Shaping a nanobody against dihydroneopterin aldolase

A glutamate on a helix stands out at this site on 7,8-dihydroneopterin aldolase, a folate-pathway enzyme from Actinomycetota: the starting nanobody reaches it from two different loops. All structures and binding outcomes here come from computation, and none has been measured.

Target sequence: MSLFKVKLKQVKLFGHHGVLEEEKENGQDFFIDVNYSFGREQEEDDISKTVDYSKVVSVAREVFESKRYDLLENLAQDIVRAILNKESAIEKVRVSVWKKSPKVGAQTEAVCVSVKENK

Starting nanobody: QVQLVESGGGLVQAGGSLRLSCAASGSVSSNNPKGWYRQAPGKQRELVATILSFGFTHYADSVKGRFTISRDNAKNTVYLQMNSLKPEDTAVYYCRHIEYYGDRRLDYWGQGTQVTVSS

Computed backbone of the complex, before any changes:
Amino acid sequence: MSLFKVKLKQVKLFGHHGVLEEEKENGQDFFIDVNYSFGREQEEDDISKTVDYSKVVSVAREVFESKRYDLLENLAQDIVRAILNKESAIEKVRVSVWKKSPKVGAQTEAVCVSVKENK
Amino acid sequence: QVQLVESGGGLVQAGGSLRLSCAASGSVSSNNPKGWYRQAPGKQRELVATILSFGFTHYADSVKGRFTISRDNAKNTVYLQMNSLKPEDTAVYYCRHIEYYGDRRLDYWGQGTQVTVSS
Repeated sequence: MSLFKVKLKQVKLFGHHGVLEEEKENGQDFFIDVNYSFGREQEEDDISKTVDYSKVVSVAREVFESKRYDLLENLAQDIVRAILNKESAIEKVRVSVWKKSPKVGAQTEAVCVSVKENK
Repeated sequence: QVQLVESGGGLVQAGGSLRLSCAASGSVSSNNPKGWYRQAPGKQRELVATILSFGFTHYADSVKGRFTISRDNAKNTVYLQMNSLKPEDTAVYYCRHIEYYGDRRLDYWGQGTQVTVSS
């Protein structure tokens, strides 16, 4: 059995998440990193024998677009849990949600909220 | 073209139950995300429940434990079972269907069905 790690970097999605009125009204781009691991016993060159990363992106997108979140922590947590629920072969997953140029009381390039969960 | 037909609304006494249905017609995928929103007079439309393509559900805190979202993909229909209804649940309920076309997302909304809960 081999353990594989997959990194999905900077999945760009537009949404209205956040507590600020301008975030709720105007929206902004969010960037999602998904890092996951899975085991594989067979070496067949067959998509049915692996965790299809396009399906992992689809799960993240569906959660992201299913409702508006006030807190990025809750968004990231729902994405992690949905991925683990959907893809039973995944053993570990880390989700990071980024927004750039946040209004946080000082000039700040970005904010990232990250959560990791094991099966 | 996609048409959403809601049914099941009406007048019910507090503590009662209603089941809302929303059937989609036209050329749409039956497995895409669906949801229910509501809008009371003078208030913003708010999320009630969503169901994702893989069965993951989310509920507003105010309805958890009382409402259940489900679907029948063969009928391209989404349901909302509403139990233990309260006067605060009085609103127009709208169903939402999401269609994905590659990277694009299209939202379809029903015309709404009135739910009135008397004390």

Numbering runs sequentially along each chain, not by an antibody scheme. That target glutamate, Glu62, meets the binder's Pro33 in CDR1 and Leu52, Ser53 and Phe54 in CDR2. CDR2 also covers the target's Val59, Val63, Ser66, Lys67, Ala82 and Lys86, while CDR3 lies against the target's Arg61 and Glu65. Every swap below is in the binder, and each variant is built on and compared with the baseline, the best design up to that point.

Variant 1. Pro33His + Gly102Gln is predicted to come out behind the baseline. The binder's Pro33 rests on the target's Glu62, and Gly102 in CDR3 hydrogen-bonds through its backbone to the target's Arg61. The variant has no reliable pose, so its contacts cannot be read. Both swaps add bulk at the interface, and either could be responsible.

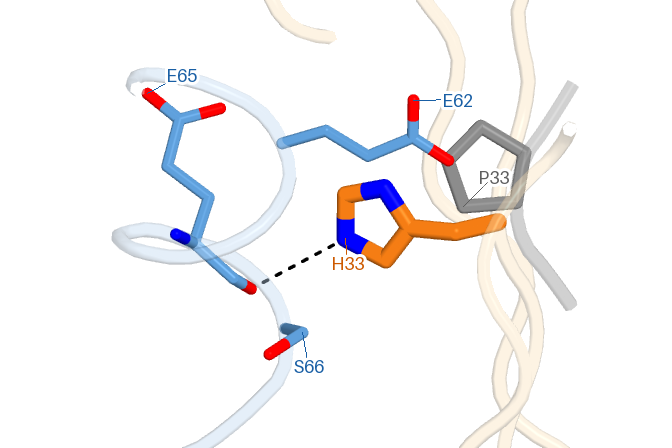
Pro33His near the target's Glu62, Glu65 and Ser66, with the old side chain gray, the new one orange and target residues blue. Each close-up shows one of several predicted models, with close polar atoms joined by dashes; the description keeps to bonds found in a majority of the models.

Variant 2. My read on Gly102Glu + Arg104Glu is a probable loss in predicted affinity. Both CDR3 positions start with backbone hydrogen bonds to the target's Arg61, and the variant cannot be placed with confidence. Acids beside an arginine sound attractive, but backbone bonds depend on loop shape, and the target's Glu62 and Glu65 may repel added negative charge.

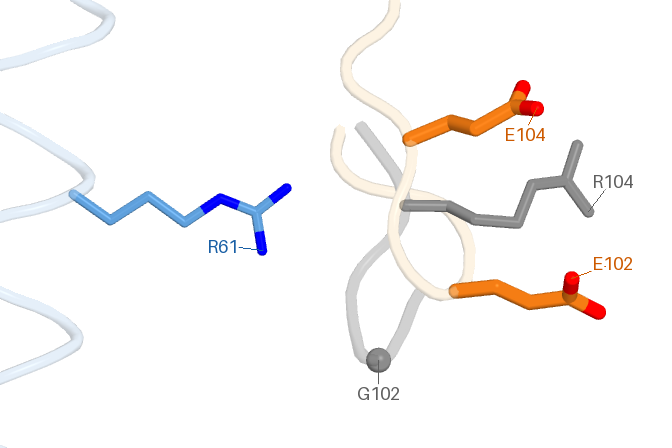
Gly102Glu + Arg104Glu beside the target's Arg61.

Variant 3. In the model, Pro33Tyr + Arg105Tyr appears to compromise binding severely. The binder's Pro33 lies against the target's Glu62, and Arg105 in CDR3 against the target's Glu65; afterward no dependable pose emerges. Position 33 may lack room for an aromatic ring, though neither swap is tested alone.

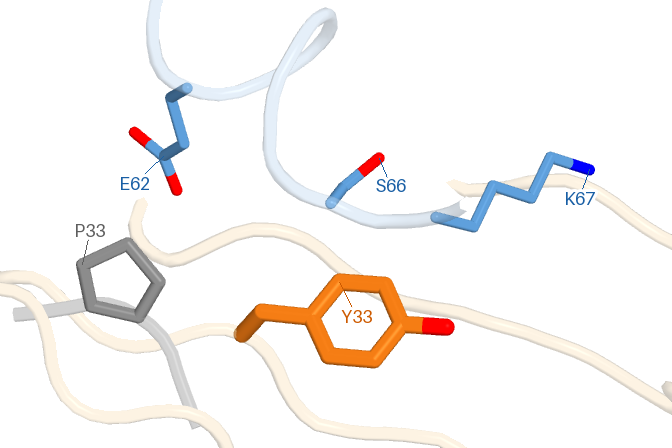
Pro33Tyr among the target's Glu62, Ser66 and Lys67.

Variant 4. Leu52Val + Arg105Tyr is expected to finish far behind the baseline. Leu52 covers the target's Glu62 and Val63, which a shorter valine might struggle to reach, but the variant's placement is too uncertain to tell. Arg105Tyr is shared with variant 3, making a tyrosine beside the target's Glu65 a suspect too.

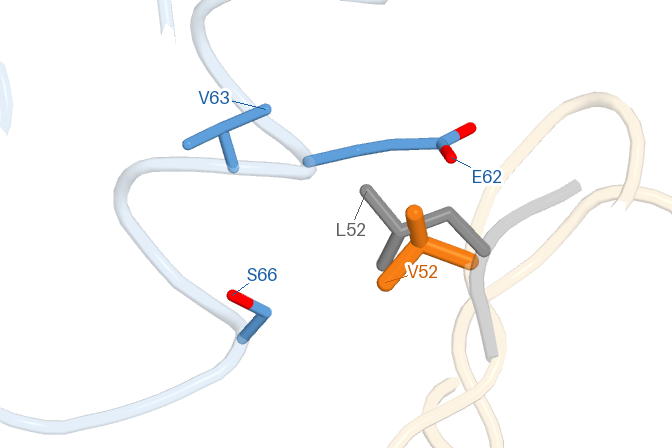
Leu52Val by the target's Glu62, Val63 and Ser66, with the variant laid onto the baseline pose.

Variant 5. I read Tyr100Phe + Asp103Pro as a large gain in predicted affinity. In CDR3, Tyr100 leans on the target's Arg61 and hydrogen-bonds to Glu65; Phe100 gives up that bond but lies across Arg61, Glu62 and Glu65. Charged side chains have carbon stems on which a ring can rest. Pro103 keeps the backbone bond to Arg61, and may help by stiffening the loop and removing an acid.

Elsewhere, the binder's Arg105 gains a salt bridge to Glu65, Phe56 reaches the target's Arg81 and Arg96 bonds to the Ser66 backbone, while Leu52 leaves Val63 and Phe54 leaves Glu62. The credit belongs to the pair, and both swaps enter the baseline.

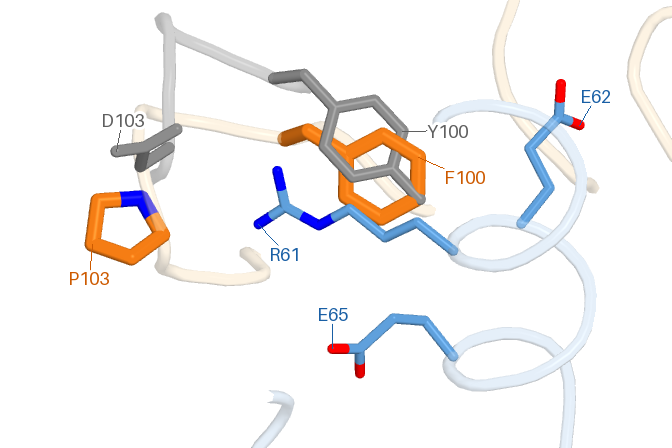
Tyr100Phe + Asp103Pro against the target's Arg61, Glu62 and Glu65.

Variant 6. By the calculation, Asn32Gly + His58Met appears to boost binding. Position 32 in CDR1 only grazes the target's Glu62 with either residue. In CDR2, His58 sits against the target's Lys67, whereas Met58 rests on Asp78, and the binder's Arg96 loses its bond to Ser66. A flexible methionine may fit this edge better, or glycine may ease the turn before Pro33. Both are carried forward.

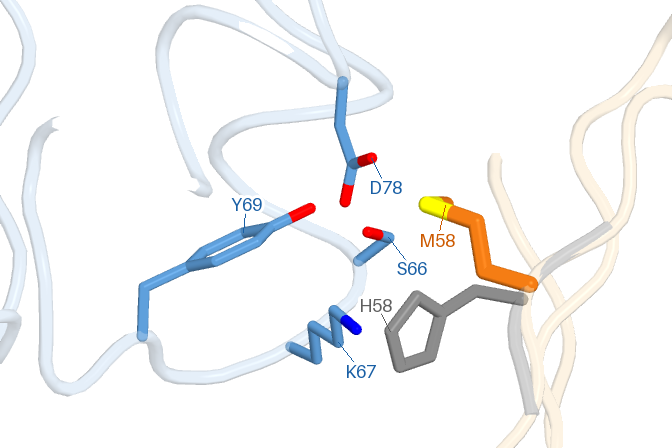
His58Met among the target's Ser66, Lys67, Tyr69 and Asp78.

Variant 7. Asn31Ser + Phe54Leu should, by prediction, fall well short of the baseline. Ser31 loses a faint CDR1 touch on the target's Glu62. Phe54 spans the target's Val59, Ala82 and Lys86, but Leu54 keeps only Lys86. The binder's Pro33 picks up Glu65 and its Tyr37 bonds to the Ser66 backbone, yet the lost hydrophobic cover probably matters more.

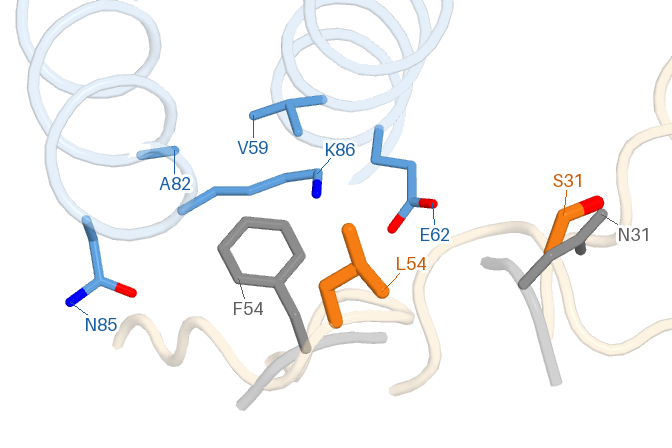
Phe54Leu + Asn31Ser with the target's Val59, Glu62, Ala82, Asn85 and Lys86.

Variant 8. For Thr50Tyr + Met58Arg + Phe100Gln + Pro103Trp, my read is no real difference in predicted affinity. In CDR2, Tyr50 keeps the target's Ser66, adds Lys67 and hydrogen-bonds to Tyr69. Arg58 forms a salt bridge with the target's Asp78 but approaches the like-charged Arg81. In CDR3, Gln100 trades packing on Glu62 and Glu65 for a hydrogen bond to Glu65, Trp103 loses the backbone bond to Arg61, and the binder's Arg105 loses its salt bridge. Gains and losses may cancel, and the baseline stays.

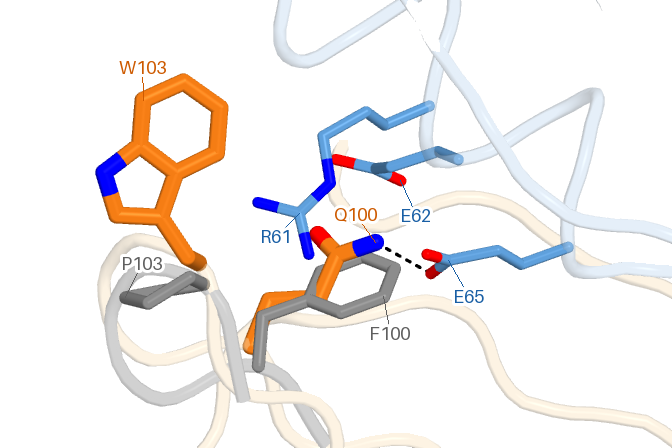
Phe100Gln + Pro103Trp beside the target's Arg61, Glu62 and Glu65.

Variant 9. Ser53Gly + Arg96Lys appears to weaken modelled binding. The binder's Ser53 holds the target's Glu62 with both backbone and hydroxyl; glycine keeps only the backbone bond. Lys96 in CDR3 loses arginine's light touch on the target's Glu65 and Ser66. The missing hydroxyl is the likelier cost, since it suits a carboxylate well.

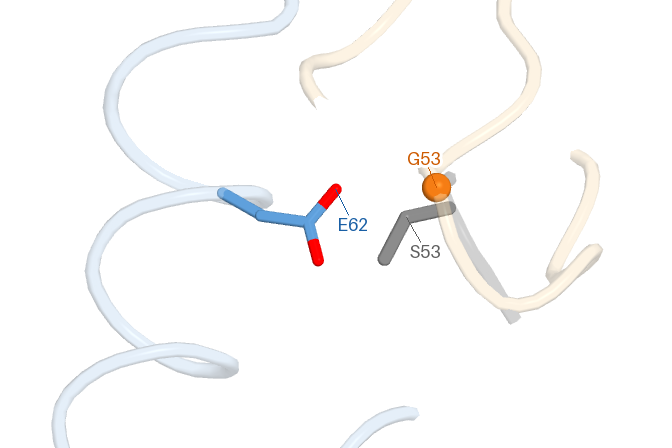
Ser53Gly at the target's Glu62.

Variant 10. Thr50Asn + Gly102Tyr is predicted to trail the baseline. Asn50 exchanges threonine's packing on the target's Ser66 for a hydrogen bond to that residue's backbone. Tyr102 loses glycine's bond to Arg61 and finds no lasting contact. Glycine allows backbone angles that other residues resist, which may be what this CDR3 turn needs.

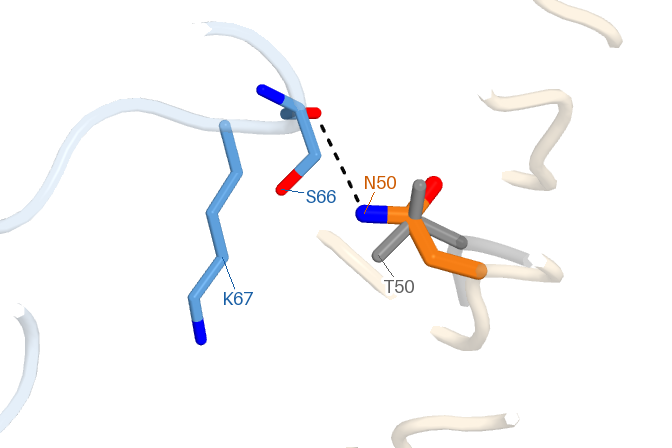
Thr50Asn near the target's Ser66 and Lys67.

Variant 11. My reading of Leu52Lys + Met58His is a steep loss in predicted affinity. Leu52 lies on the target's Glu62 and Met58 on Asp78, and the variant has no trustworthy pose. Histidine at 58 was compatible with the starting pose, so suspicion falls mainly on Lys52, which may bury a charge near the target's Val63.

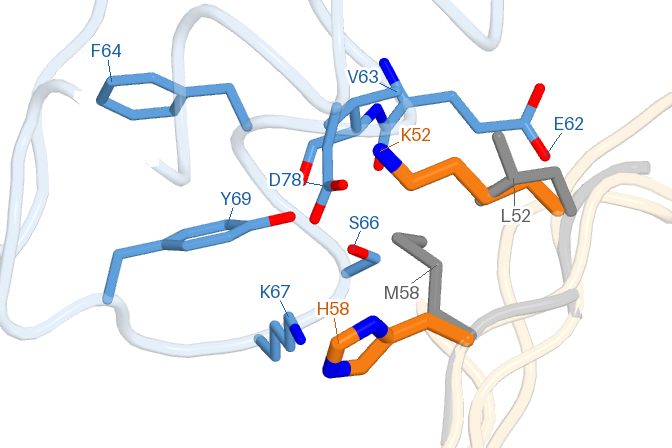
Leu52Lys + Met58His laid onto the baseline pose, with the target's Glu62, Val63, Ser66, Lys67 and Asp78 among the residues drawn.

Variant 12. In the model, Gly32Arg + Thr50Ile + Phe54Ser + Arg105Ser appears to impair binding. Arg32 makes no stable contact, and Ile50 rests on the target's Ser66 as threonine does. Ser54, like leucine earlier, keeps the target's Lys86 but loses Val59 and Ala82. Ser105 gives up the salt bridge and only brushes Arg61 and Glu65. New bonds from the binder's Tyr37 and Arg96 to the target backbone apparently do not compensate.

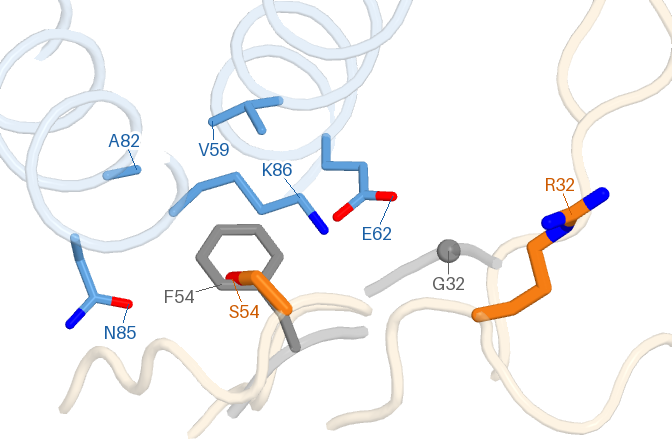
Phe54Ser + Gly32Arg with the target's Val59, Glu62, Ala82, Asn85 and Lys86.

Variant 13. Leu52Lys + Phe56Trp + Gly102Arg + Arg104Thr is expected to land far below the baseline. The original residues meet the target at Glu62 (Leu52), at Arg81, Ala82 and Asn85 (Phe56), and at Arg61 (Gly102 and, faintly, Arg104). No convincing pose remains. Lys52 is again suspect, as is an arginine at 102 facing the target's own Arg61.

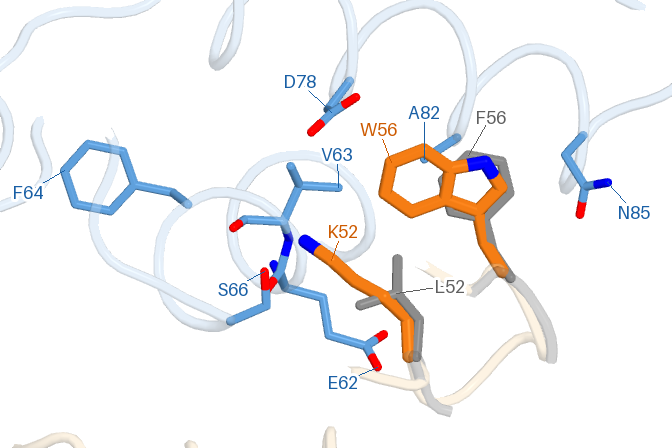
Phe56Trp + Leu52Lys laid onto the baseline pose, with target residues including Glu62, Val63, Asp78, Ala82 and Asn85.

Variant 14. I take Gly32Leu + Phe56Trp to be a probable loss in computed affinity. Trp56 keeps the target's Arg81, Ala82 and Asn85 and adds Asp78, so the larger ring can be accommodated. Leu32 makes no steady contact, and its neighbor Pro33 comes off the target's Ser66, as in variant 12. The cost may lie in CDR1, but the contacts do not settle it.

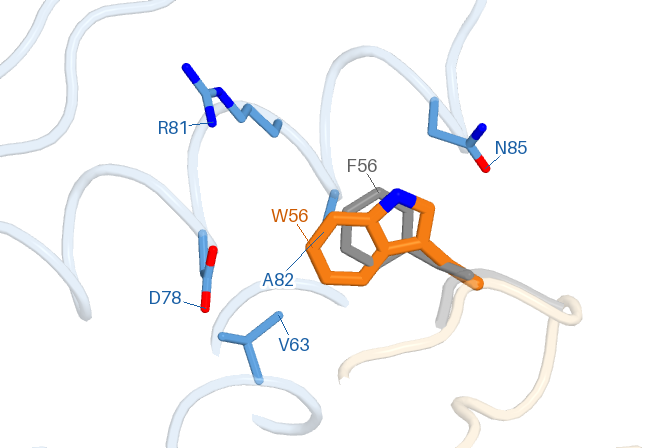
Phe56Trp among the target's Val63, Asp78, Arg81, Ala82 and Asn85.

Variant 15. Gly32His + Pro33Ser appears to reduce predicted binding. His32, like glycine, just skims the target's Glu62. Ser33 stays on Glu62 and replaces proline's packing on Ser66 with a hydrogen bond. Meanwhile the binder's Phe100 loses Arg61 and Arg105 loses its salt bridge, suggesting that CDR1 helps position CDR3.

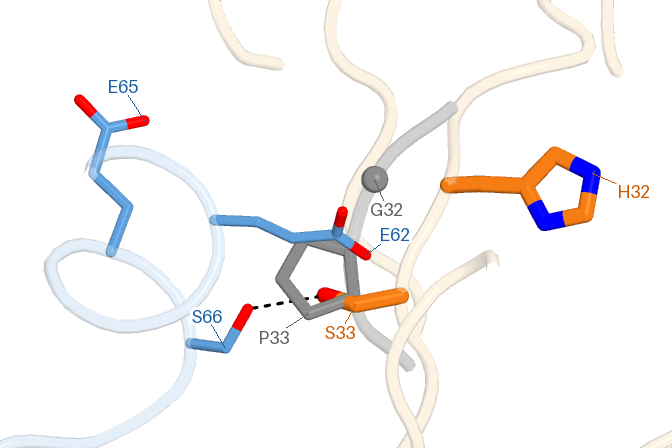
Pro33Ser + Gly32His by the target's Glu62, Glu65 and Ser66.

Variant 16. Ser53Thr + Arg104Ser should come out level with the baseline in predicted affinity. Thr53 preserves both hydrogen bonds to the target's Glu62 and adds some packing. Ser104 makes a backbone bond to the target's Arg61, which arginine scarcely reaches here. Keeping the hydroxyl at 53 seems sufficient, and neither swap is kept.

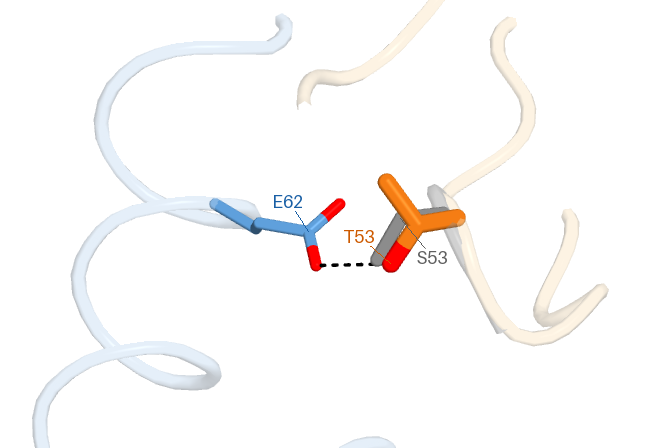
Ser53Thr at the target's Glu62.

Variant 17. My read on Thr57Ala + Ile98Val + Arg104Asn + Arg105Pro is a probable gain in predicted affinity. Position 57 in CDR2 has no steady contact either way, while 98 and 104 in CDR3 still only graze the target's Glu65 and Arg61, respectively. Pro105 stays against Glu65 without the salt bridge, so that bridge is evidently dispensable.

Elsewhere, the binder's Pro33 gains Glu65, Thr50 bonds to the Ser66 backbone and Leu52 regains Val63. A stiffer CDR3 with less positive charge near Arg61 may seat the whole binder better, though no swap is isolated. All four join the baseline.

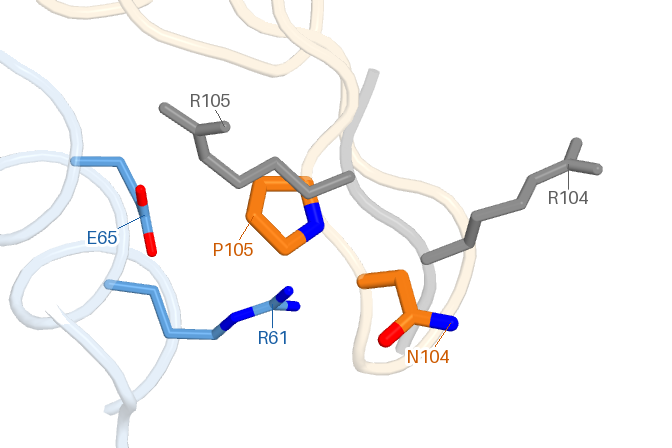
Arg105Pro + Arg104Asn beside the target's Arg61 and Glu65.

Variant 18. By the calculation, Asn31Ile + Leu106Val appears to be neutral. Position 31 hardly touches the target's Glu62 before or after, and position 106 in CDR3 has no lasting contact. Both lie at the margins, which probably explains the indifference, and the baseline stands.

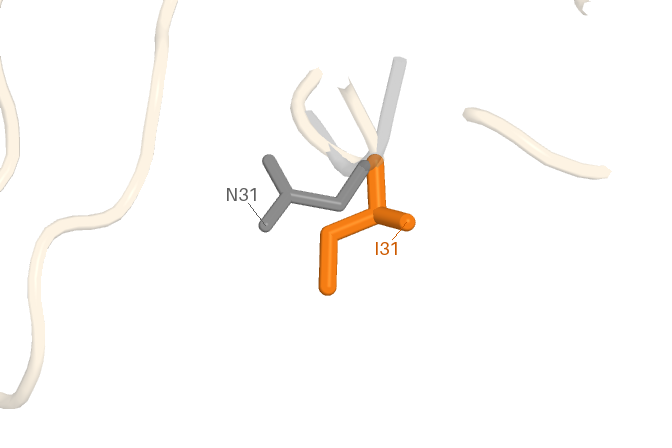
Asn31Ile, with no target residue close enough to draw.

The best design overall is variant 17, carrying Asn32Gly + Thr57Ala + His58Met + Ile98Val + Tyr100Phe + Asp103Pro + Arg104Asn + Arg105Pro. It is predicted to bind far better than the start, with a confidently modelled interface.

Final nanobody: QVQLVESGGGLVQAGGSLRLSCAASGSVSSNGPKGWYRQAPGKQRELVATILSFGFAMYADSVKGRFTISRDNAKNTVYLQMNSLKPEDTAVYYCRHVEFYGPNPLDYWGQGTQVTVSS

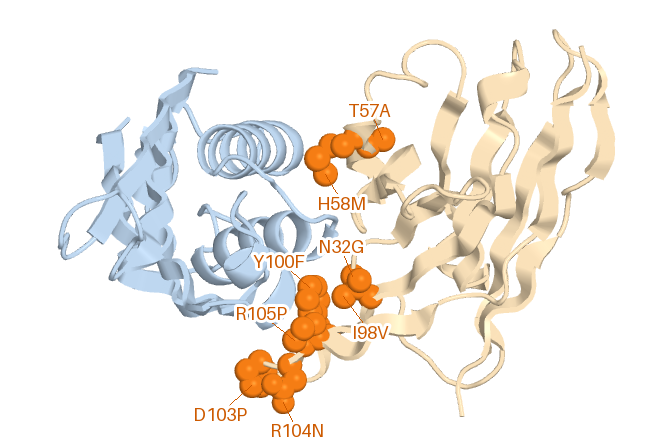
The final complex, with the target pale blue, the binder pale orange and side chains that differ from the start as orange spheres.

What does this target want? Despite its many charges, the predictions favor close nonpolar packing with a few well-placed hydrogen bonds. Around the target's Glu62, they favor a compact Pro33, leucine at 52 reaching Val63, and serine or threonine at 53. Phe54 covers the target's Val59, Ala82 and Lys86, and Phe56 covers Arg81, Ala82 and Asn85. At the edge, the binder's Thr50 meets Ser66, Met58 meets Asp78 and framework Leu47 meets Lys67.

In CDR3, the predictions favor Phe100 across the target's Arg61, Glu62 and Glu65, with Gly102 and Pro103 offering their backbone to Arg61, Pro105 resting on Glu65, and Arg96 bonding to the backbone of Glu65 and Ser66. They disfavor smaller side chains at binder position 54, lysine or valine at 52, loss of the hydroxyl at 53, bulk at 32, 33 or 102, and tyrosine at 105. Because every variant combines swaps, each of these preferences is an inference.